Interviewer: This site mixes positively charged lysines and arginines with tyrosines, small greasy side chains and exposed backbone, so a binder has to accommodate charge, hydrogen bonding and nonpolar surface together. The target is a KTSC domain-containing protein from Rhizobiaceae, possibly just one domain of it, and the binder is a 75-residue minibinder.

The target sequence is: MSTLDDGRVDGKYPLTYRNFGAIFIALRGVSMRLRIAFVFAVLAVSPVSAEELCPKYGKCVPADQFACQEVDRSSVVTRVCYNEAKAYMIIRLKKTDYHYCDVDPATVSDLLTSQSIGRFYNKHIKGSATNGRFDCRTHPVPTF

The starting binder is: MSRVDRVIDAVREAIREAERTGRVDADAIARRKEELGYEEVLGENSPPTYDGDDSIETLRDDLADLERIRRAEAQ

In silico complex, binder last:
């Protein structure tokens, strides 16, 4: 019983036990911190997934190709996304995206600065009100 | 009765209701138009939604557009 104490160990294991113990503790600490960092890195990667805009009558397009503005002052128009170089607008009406083609930047500016965004859309953009002026079936649909 | 005729009748009823009450129920009209297939009549860029602007003039503009479309379909 006490011989084991002597053979020890003590002080007691400065080279084999304490140094290795400290190494194991450091490895466990690093392993724990590595696990935490790994989990954080995985969570951070999740929010970077590519977002798309998927208009009801068009193909999904990468959202990062558009200047999007959330709209809070209209009960029906909730977001306006515009690519000026391609003159392509995707407008969200409630929960559904619709696409419009050959839309000049002045029309988008007038929409976004109008007193009523919904009334402007219904009068100046909506296909039935404009005889299809911005209808993507009669204009080239941009590719991305 | 054609689908465009049913949509026209629904918009006319909404105008009469708004004249009686002094208000436009934009959500009720949008739901009714959706039920009647308004978007199929007018094409993909004419969804049946209105902003919360309760204007009878907006309904009258919509009626005029629908009547123009019906005339074009009648050849």
């Amino acid at each position: 019983m006490s011989t084991l104490d002597d053979g020890r160990v003590d002080g007691k294991y400065p080279l084999t036990y304490r140094n290795f113990g400290a190494i194991f503790i450091a490895l466990r600490g690093v392993s724990m911190r590595l696990r935490i960092a790994f989990v954080f890195a995985v969570l951070a990667v999740s929010p970077v997934s590519a977002e798309e805009l998927c208009p009801k009558y068009g193909k999904c397009v990468p959202a990062d190709q558009f200047a999007c503005q959330e709209v809070d002052r209209s009960s029906v128009v909730t977001r306006v996304c515009y690519n000026e170089a391609k003159a392509y607008m995707i407008i969200r009406l409630k929960k559904t995206d619709y696409h419009y083609c050959d839309v000049d930047p002045a029309t988008v500016s007038d929409l976004l600065t109008s007193q009523s965004i919904g009334r402007f859309y219904n009068k100046h953009i909506k296909g039935s009100a404009t005889n299809g002026r911005f209808d993507c079936r009669t204009h080239p649909v941009p590719t991305f | 009765m054609s689908r465009v005729d049913r949509v026209i009748d629904a918009v006319r009823e909404a105008i009469r209701e708004a004249e009686r009450t002094g208000r436009v129920d934009a959500d009720a009209i949008a739901r009714r138009k959706e039920e009647l297939g308004y978007e199929e009549v007018l094409g993909e860029n004419s969804p049946p939604t209105y902003d919360g602007d309760d204007s009878i003039e907006t309904l009258r503009d919509d009626l005029a557009d629908l009547e123009r479309i019906r005339r074009a379909e009648a050849q």

How should we read what follows?

Designer: Every structure, and every verdict on whether binding rises, falls or holds, is computed rather than measured. Each round makes replacements in the reference, meaning the best design so far, and is compared with it. At the start, the binder lays a long loop across the target, with further contacts from the helices on either side.

Interviewer: Round one is E39→L + N45→H on the binder. What happens?

Designer: It comes out behind in the prediction. In the reference, E39 in the third helix forms a salt bridge with target K56 and a hydrogen bond with Y57, and leucine can do neither. Loop residue N45 rests against target Y100, G127 and D135. The variant has no reliable placement on the target, so its contacts are unknown, and either replacement could be responsible.

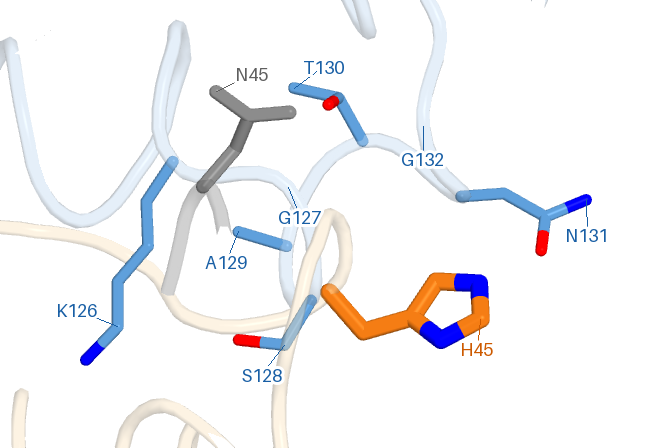
N45→H, with the variant laid onto the earlier design's pose near target G127, S128 and N131, shows the old side chain in gray, the new one in orange and target residues in blue. Only one of the repeated predictions is pictured each time, with dashes for its possible hydrogen bonds; some don't hold up in repeat predictions, and the text doesn't count them.

Interviewer: What about E44→M + R68→K?

Designer: The prediction puts this pair behind too. Binder E44, in the loop, lies against target Y57 and pairs with R137, while R68 in the fourth helix hydrogen-bonds to the backbone of target S128. Methionine drops the charge and lysine shortens the reach, but the modelled complex is too uncertain to show whether either matters.

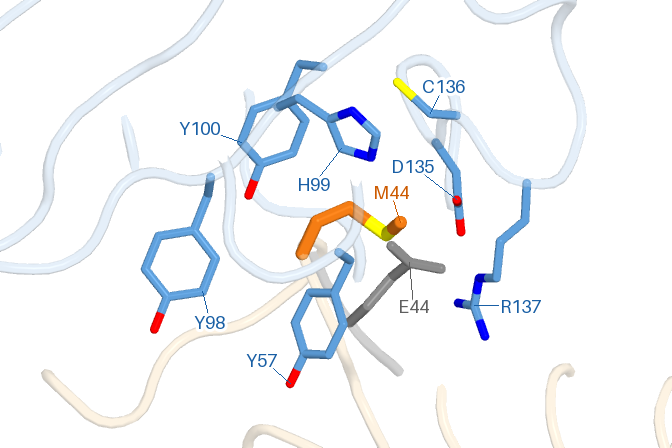
E44→M is shown with target Y57, D135 and R137.

Interviewer: And S46→N?

Designer: The prediction is about level, so the reference stays. Serine at this loop position hydrogen-bonds to the backbone of target S128. Asparagine keeps that bond, adds others to the G127 backbone and the S128 side chain, and nestles against K126. The richer set of contacts brings no clear predicted gain.

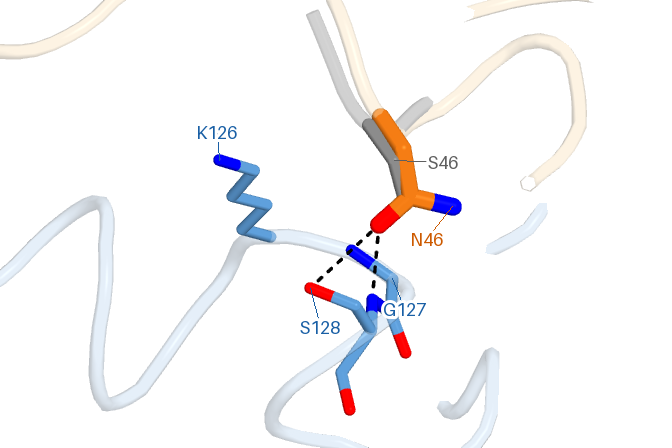
S46→N appears beside target K126, G127 and S128.

Interviewer: How does E44→A + S46→R fare?

Designer: It falls behind in the prediction, without a dependable binding position. Alanine removes most of the side chain that meets target Y57 and R137. Arginine puts a long, positive group where a small serine bonded to S128, close to the target's positive K126. Both are plausible costs, and this round cannot separate them.

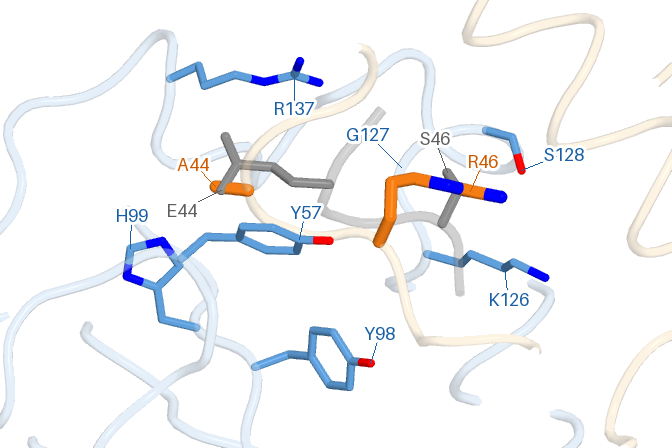
E44→A + S46→R is shown with target Y57, R137, K126 and S128.

Interviewer: Next is P47→R + I69→L.

Designer: That comes out behind in the prediction. Binder P47 sets its ring against L93 and Y98 on the target's strands, and its backbone hydrogen-bonds to K126. I69, in the fourth helix, only grazes target S128. Trading a rigid, nonpolar ring for a flexible cation looks like the bigger disturbance, but that is an inference from paired replacements with no trustworthy pose.

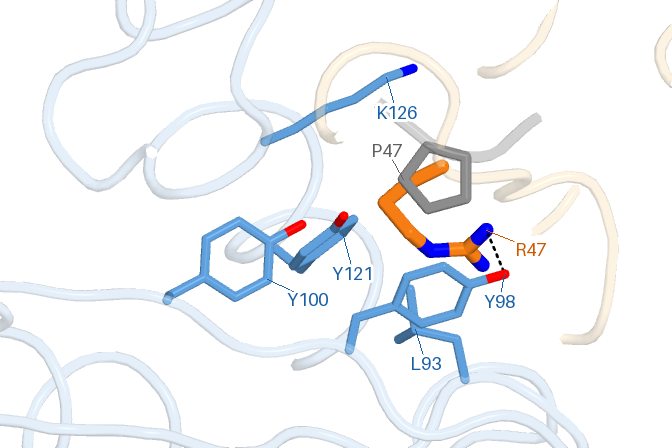
P47→R is drawn among target L93, Y98, Y100 and K126.

Interviewer: What does D51→I do?

Designer: It leaves the design behind the reference in the prediction. The binder's loop aspartate sits against target V76 and G118. A greasy side chain might seem a natural partner for valine, yet the variant cannot be placed reliably. The branched shape or the loss of a polar, negative group may disturb the loop.

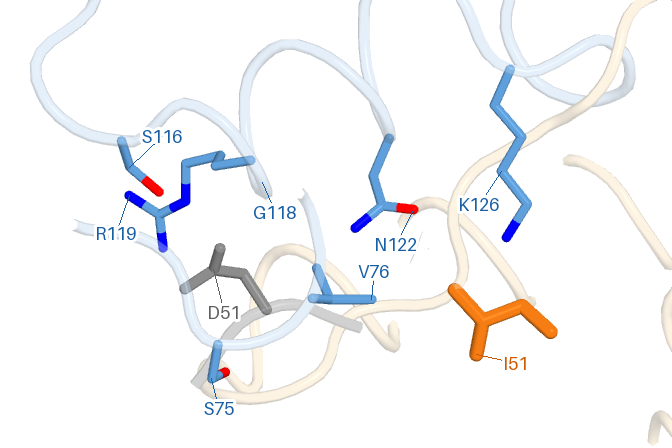
D51→I is laid onto the earlier design's pose near target V76, G118 and R119.

Interviewer: And Y50→L + D51→E?

Designer: Again behind in the prediction, and again the pose is unresolved. Glutamate keeps the charge of binder D51 but lengthens the side chain beside target V76 and G118. Leucine removes the aromatic ring of Y50, a loop residue that just brushes V76. Keeping the charge is not enough in this pair, though the tyrosine's loss could account for that.

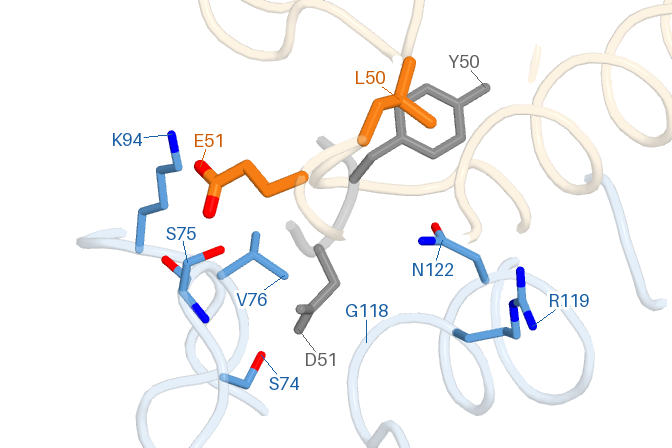
Y50→L + D51→E is laid onto the earlier design's pose near target S75, V76 and G118.

Interviewer: What about E39→Q?

Designer: The prediction has it trailing the reference. Glutamine is nearly the size of glutamate and could still hydrogen-bond to target Y57, but it cannot form the salt bridge with K56. No convincing complex emerges to inspect, yet so modest a replacement suggests that the negative charge itself matters.

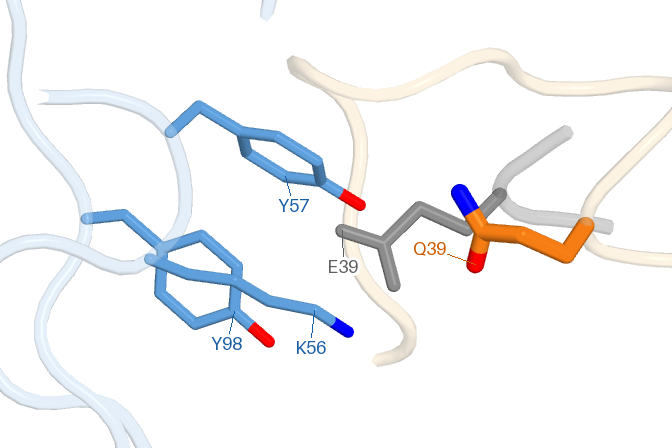
E39→Q is shown facing target K56, Y57 and Y98.

Interviewer: How about R68→H?

Designer: This comes out behind in the prediction, with its position on the target in doubt. The binder's arginine reaches from the fourth helix to the backbone of target S128. Histidine is shorter and mostly uncharged, so it may fail to bridge that gap. The earlier lysine would fit the same reasoning about reach, although it came with another replacement.

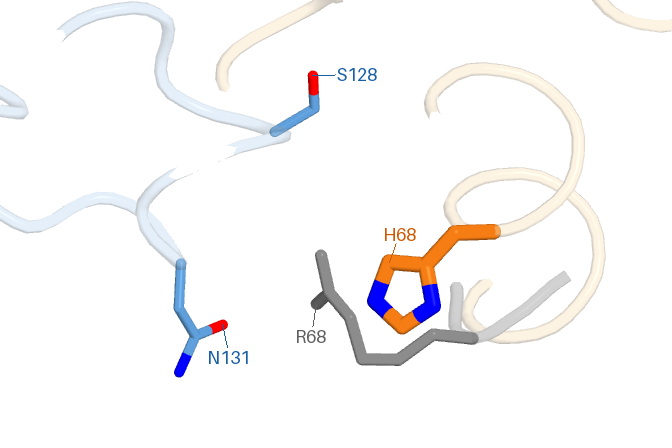
R68→H appears near target S128 and N131.

Interviewer: Round ten is I29→V.

Designer: Behind, in the prediction. I29 sits in the binder's second helix and has no lasting contact with the target, and the valine variant has no reliable pose. The contacts don't explain this result. Losing a methyl group might loosen the binder's own packing.

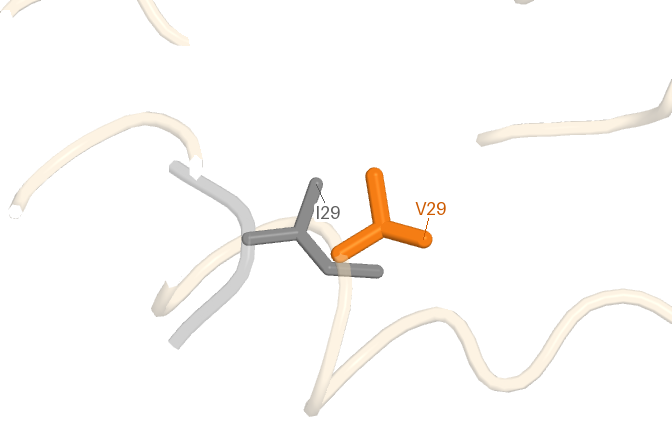
I29→V is shown with no target residue close enough to be drawn.

Interviewer: What happens with K33→L?

Designer: It comes out far ahead in the prediction and becomes the reference. K33, also in the second helix, held its positive charge near the target's K126. Leucine makes no persistent target contact, so the likely benefit is relief of that repulsion.

The binder's loop adjusts as well. T49 now rests on target L93 and hydrogen-bonds to N122 through its backbone, and D51 takes over from G52 in bonding to target S75. N45 loses its contact with target D135.

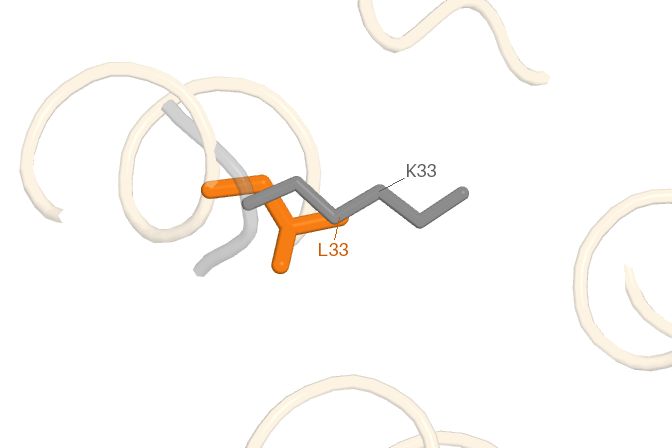
K33→L is shown with no target residue near enough to appear.

Interviewer: With L33 in place, what does E44→P do?

Designer: It moves ahead in the prediction and is carried forward. The binder's glutamate paired with target R137 but also sat near the negative D135. Proline gives up both the attraction and the repulsion while still lying against Y57 and R137, and it may stiffen the loop. Methionine and alanine also removed the charge, but each came with another replacement on an earlier reference, so we cannot tell how much is special to proline.

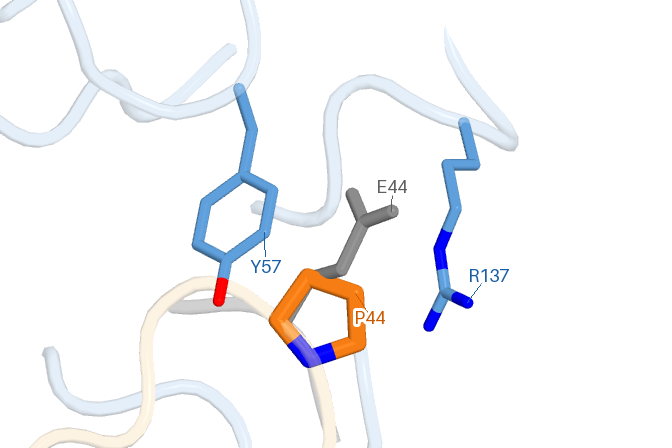
E44→P is drawn against target Y57 and R137.

Interviewer: And R3→Q?

Designer: The prediction is essentially unchanged, and we keep R3. This position in the binder's first helix makes no sustained target contact as either arginine or glutamine. Removing a positive charge here has little effect, which suggests that the location of K33 was what mattered.

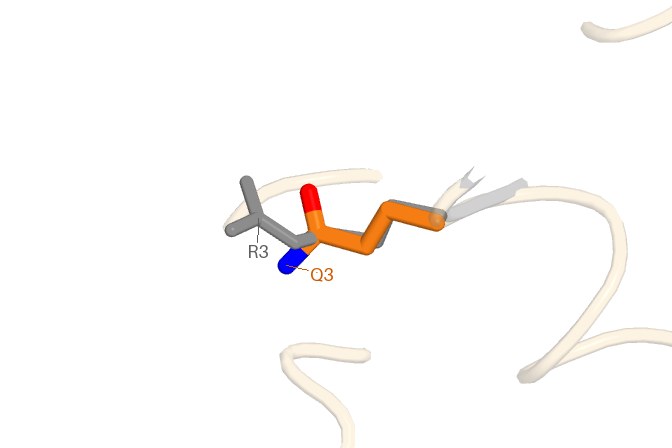
R3→Q is shown without any target residue in drawing range.

Interviewer: What about D65→A?

Designer: It lands far behind in the prediction. In the current reference, this aspartate in the fourth helix only skims target S128 and A129, and alanine still skims S128. Elsewhere, binder N45 loses a hydrogen bond to the backbone of target H99, and D51 loses its hold on S74 and S75. Binder E39 gains contact with target Y98, and E57 a salt bridge with K123. The local contacts don't explain so large a drop, but the distant changes suggest a shift in how the binder sits.

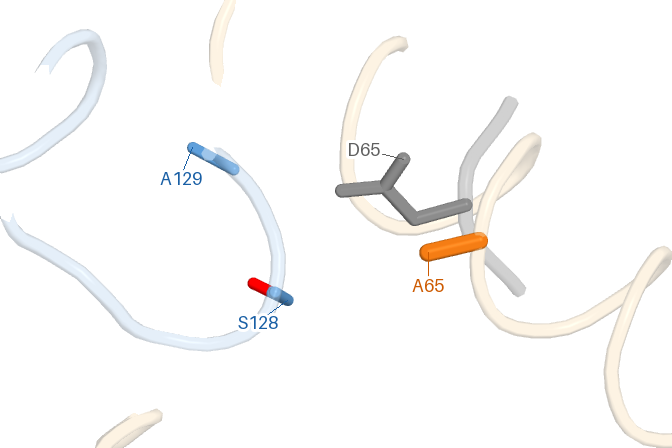
D65→A appears beside target S128 and A129.

Interviewer: How does Y50→N fare?

Designer: The prediction places it far behind. Tyrosine and asparagine alike make only glancing contact with target S75 and V76. However, binder Y38 loses its hydrogen bond and packing with target K126, and binder L42 leaves S128 as S46 settles against it. I infer that the tyrosine helps hold the loop and its neighbours in shape.

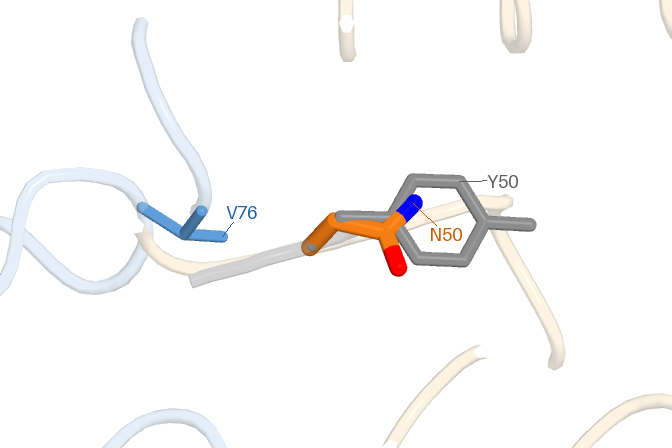
Y50→N is shown next to target V76.

Interviewer: Next comes D27→N + E39→R.

Designer: Together they come out far behind in the prediction. D27, in the binder's second helix, has a salt bridge with target K94, which asparagine reduces to a faint touch. R39 turns the salt bridge with target K56 into a meeting of like charges and loses the contacts with Y57. Binder Y38 also stops resting against K126, and D51 lets go of S74. This round alone cannot divide the cost.

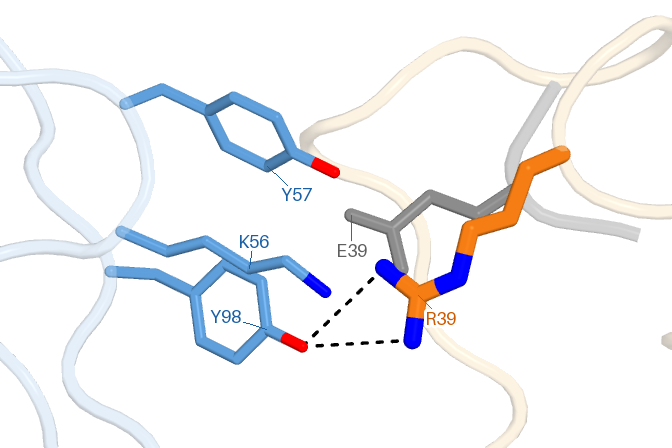
E39→R, from the paired replacement, is shown with target K56, Y57 and Y98.

Interviewer: And E39→R by itself?

Designer: That also finishes far behind in the prediction. The arginine hydrogen-bonds to target Y57 and Y98, and binder D51 gains a salt bridge with K94, but the like charges at K56 remain, as do the losses at Y38 and S74. Reversing this charge is enough for a large drop, leaving the cost of D27→N unknown. Leucine, glutamine and arginine at 39 all appear in designs that trail, consistent with K56 needing an acidic partner.

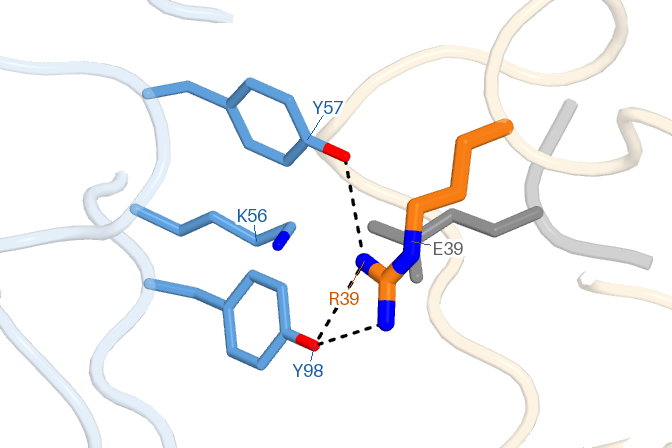
E39→R alone is drawn with target K56, Y57 and Y98.

Interviewer: What about N45→A + D61→N?

Designer: The pair comes out ahead in the prediction and joins the reference. Binder A45 loses the hydrogen bond to target H99, but keeps its backbone bonds to Y100 and G127 and fits against Y100 and D135. Those bonds need no asparagine, and a small side chain may suit this spot better than the earlier histidine. In the fourth helix, D61 hardly reached target R119 and K123, whereas N61 rests on A129.

Binder D62 and D65 now engage target S128 and E39 bonds to Y98, while Y38, L42 and D51 each give up some contact. Neither replacement can be credited alone.

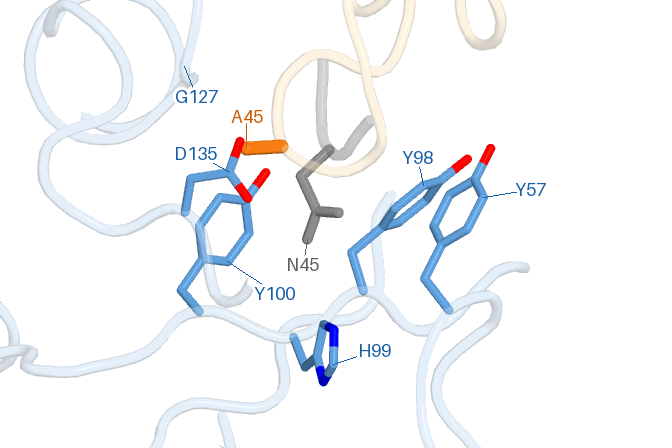
N45→A is shown among target H99, Y100, G127 and D135.

Interviewer: And Y50→W?

Designer: It comes out behind in the prediction, so tyrosine stays. Binder Y50 lightly touches target V76, N122 and K126. Tryptophan keeps the light contacts with V76 and K126, and D51 gains contact with V76, none of which explains the decline. With leucine and asparagine also in trailing designs, tyrosine's particular shape may matter more than simple bulk or aromatic character.

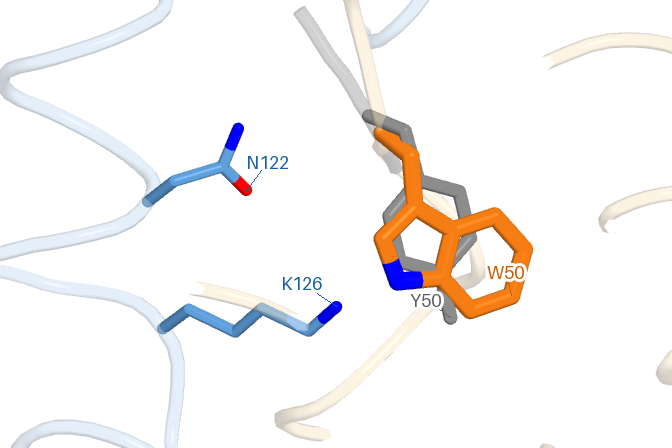
Y50→W appears near target N122 and K126.

Interviewer: Which design is best overall?

Designer: The one carrying K33→L + E44→P + N45→A + D61→N. It comes out far ahead of the start in the prediction, with a confidently modelled interface.

Its sequence is: MSRVDRVIDAVREAIREAERTGRVDADAIARRLEELGYEEVLGPASPPTYDGDDSIETLRNDLADLERIRRAEAQ

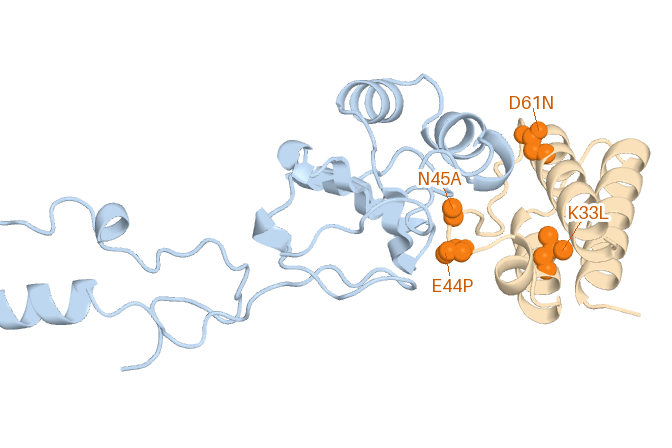
The whole final complex shows the target in pale blue, the binder in pale orange and the side chains that differ from the start as orange spheres.

Interviewer: So what does this target want from a binder?

Designer: The predictions favor acidic side chains facing its positive ones. The best supported is binder E39 opposite target K56. The final model also pairs binder D27 with K94, D54 with R119 and D62 with K126, though none of those is tested alone.

In the central loop, they favor compact residues: P44 against target Y57 and R137, A45 against Y100, and P47 against L93 and Y98. The loop's backbone bonds to target Y100, G127 and K126. Binder T49 fits against V76, L93 and Y121 and bonds to N122, while serine or asparagine at 46 can bond to S128. From the flanking helices, binder Y38 bonds to K126, and T58, N61 and D65 rest against N122, A129 and S128 respectively.

They disfavor a positive charge at binder position 33 or 39, near a target lysine. They also favor keeping I29, Y50, D51, D65 and R68, since replacing each one alone lowers predicted binding, even where its direct contact with the target is slight or absent.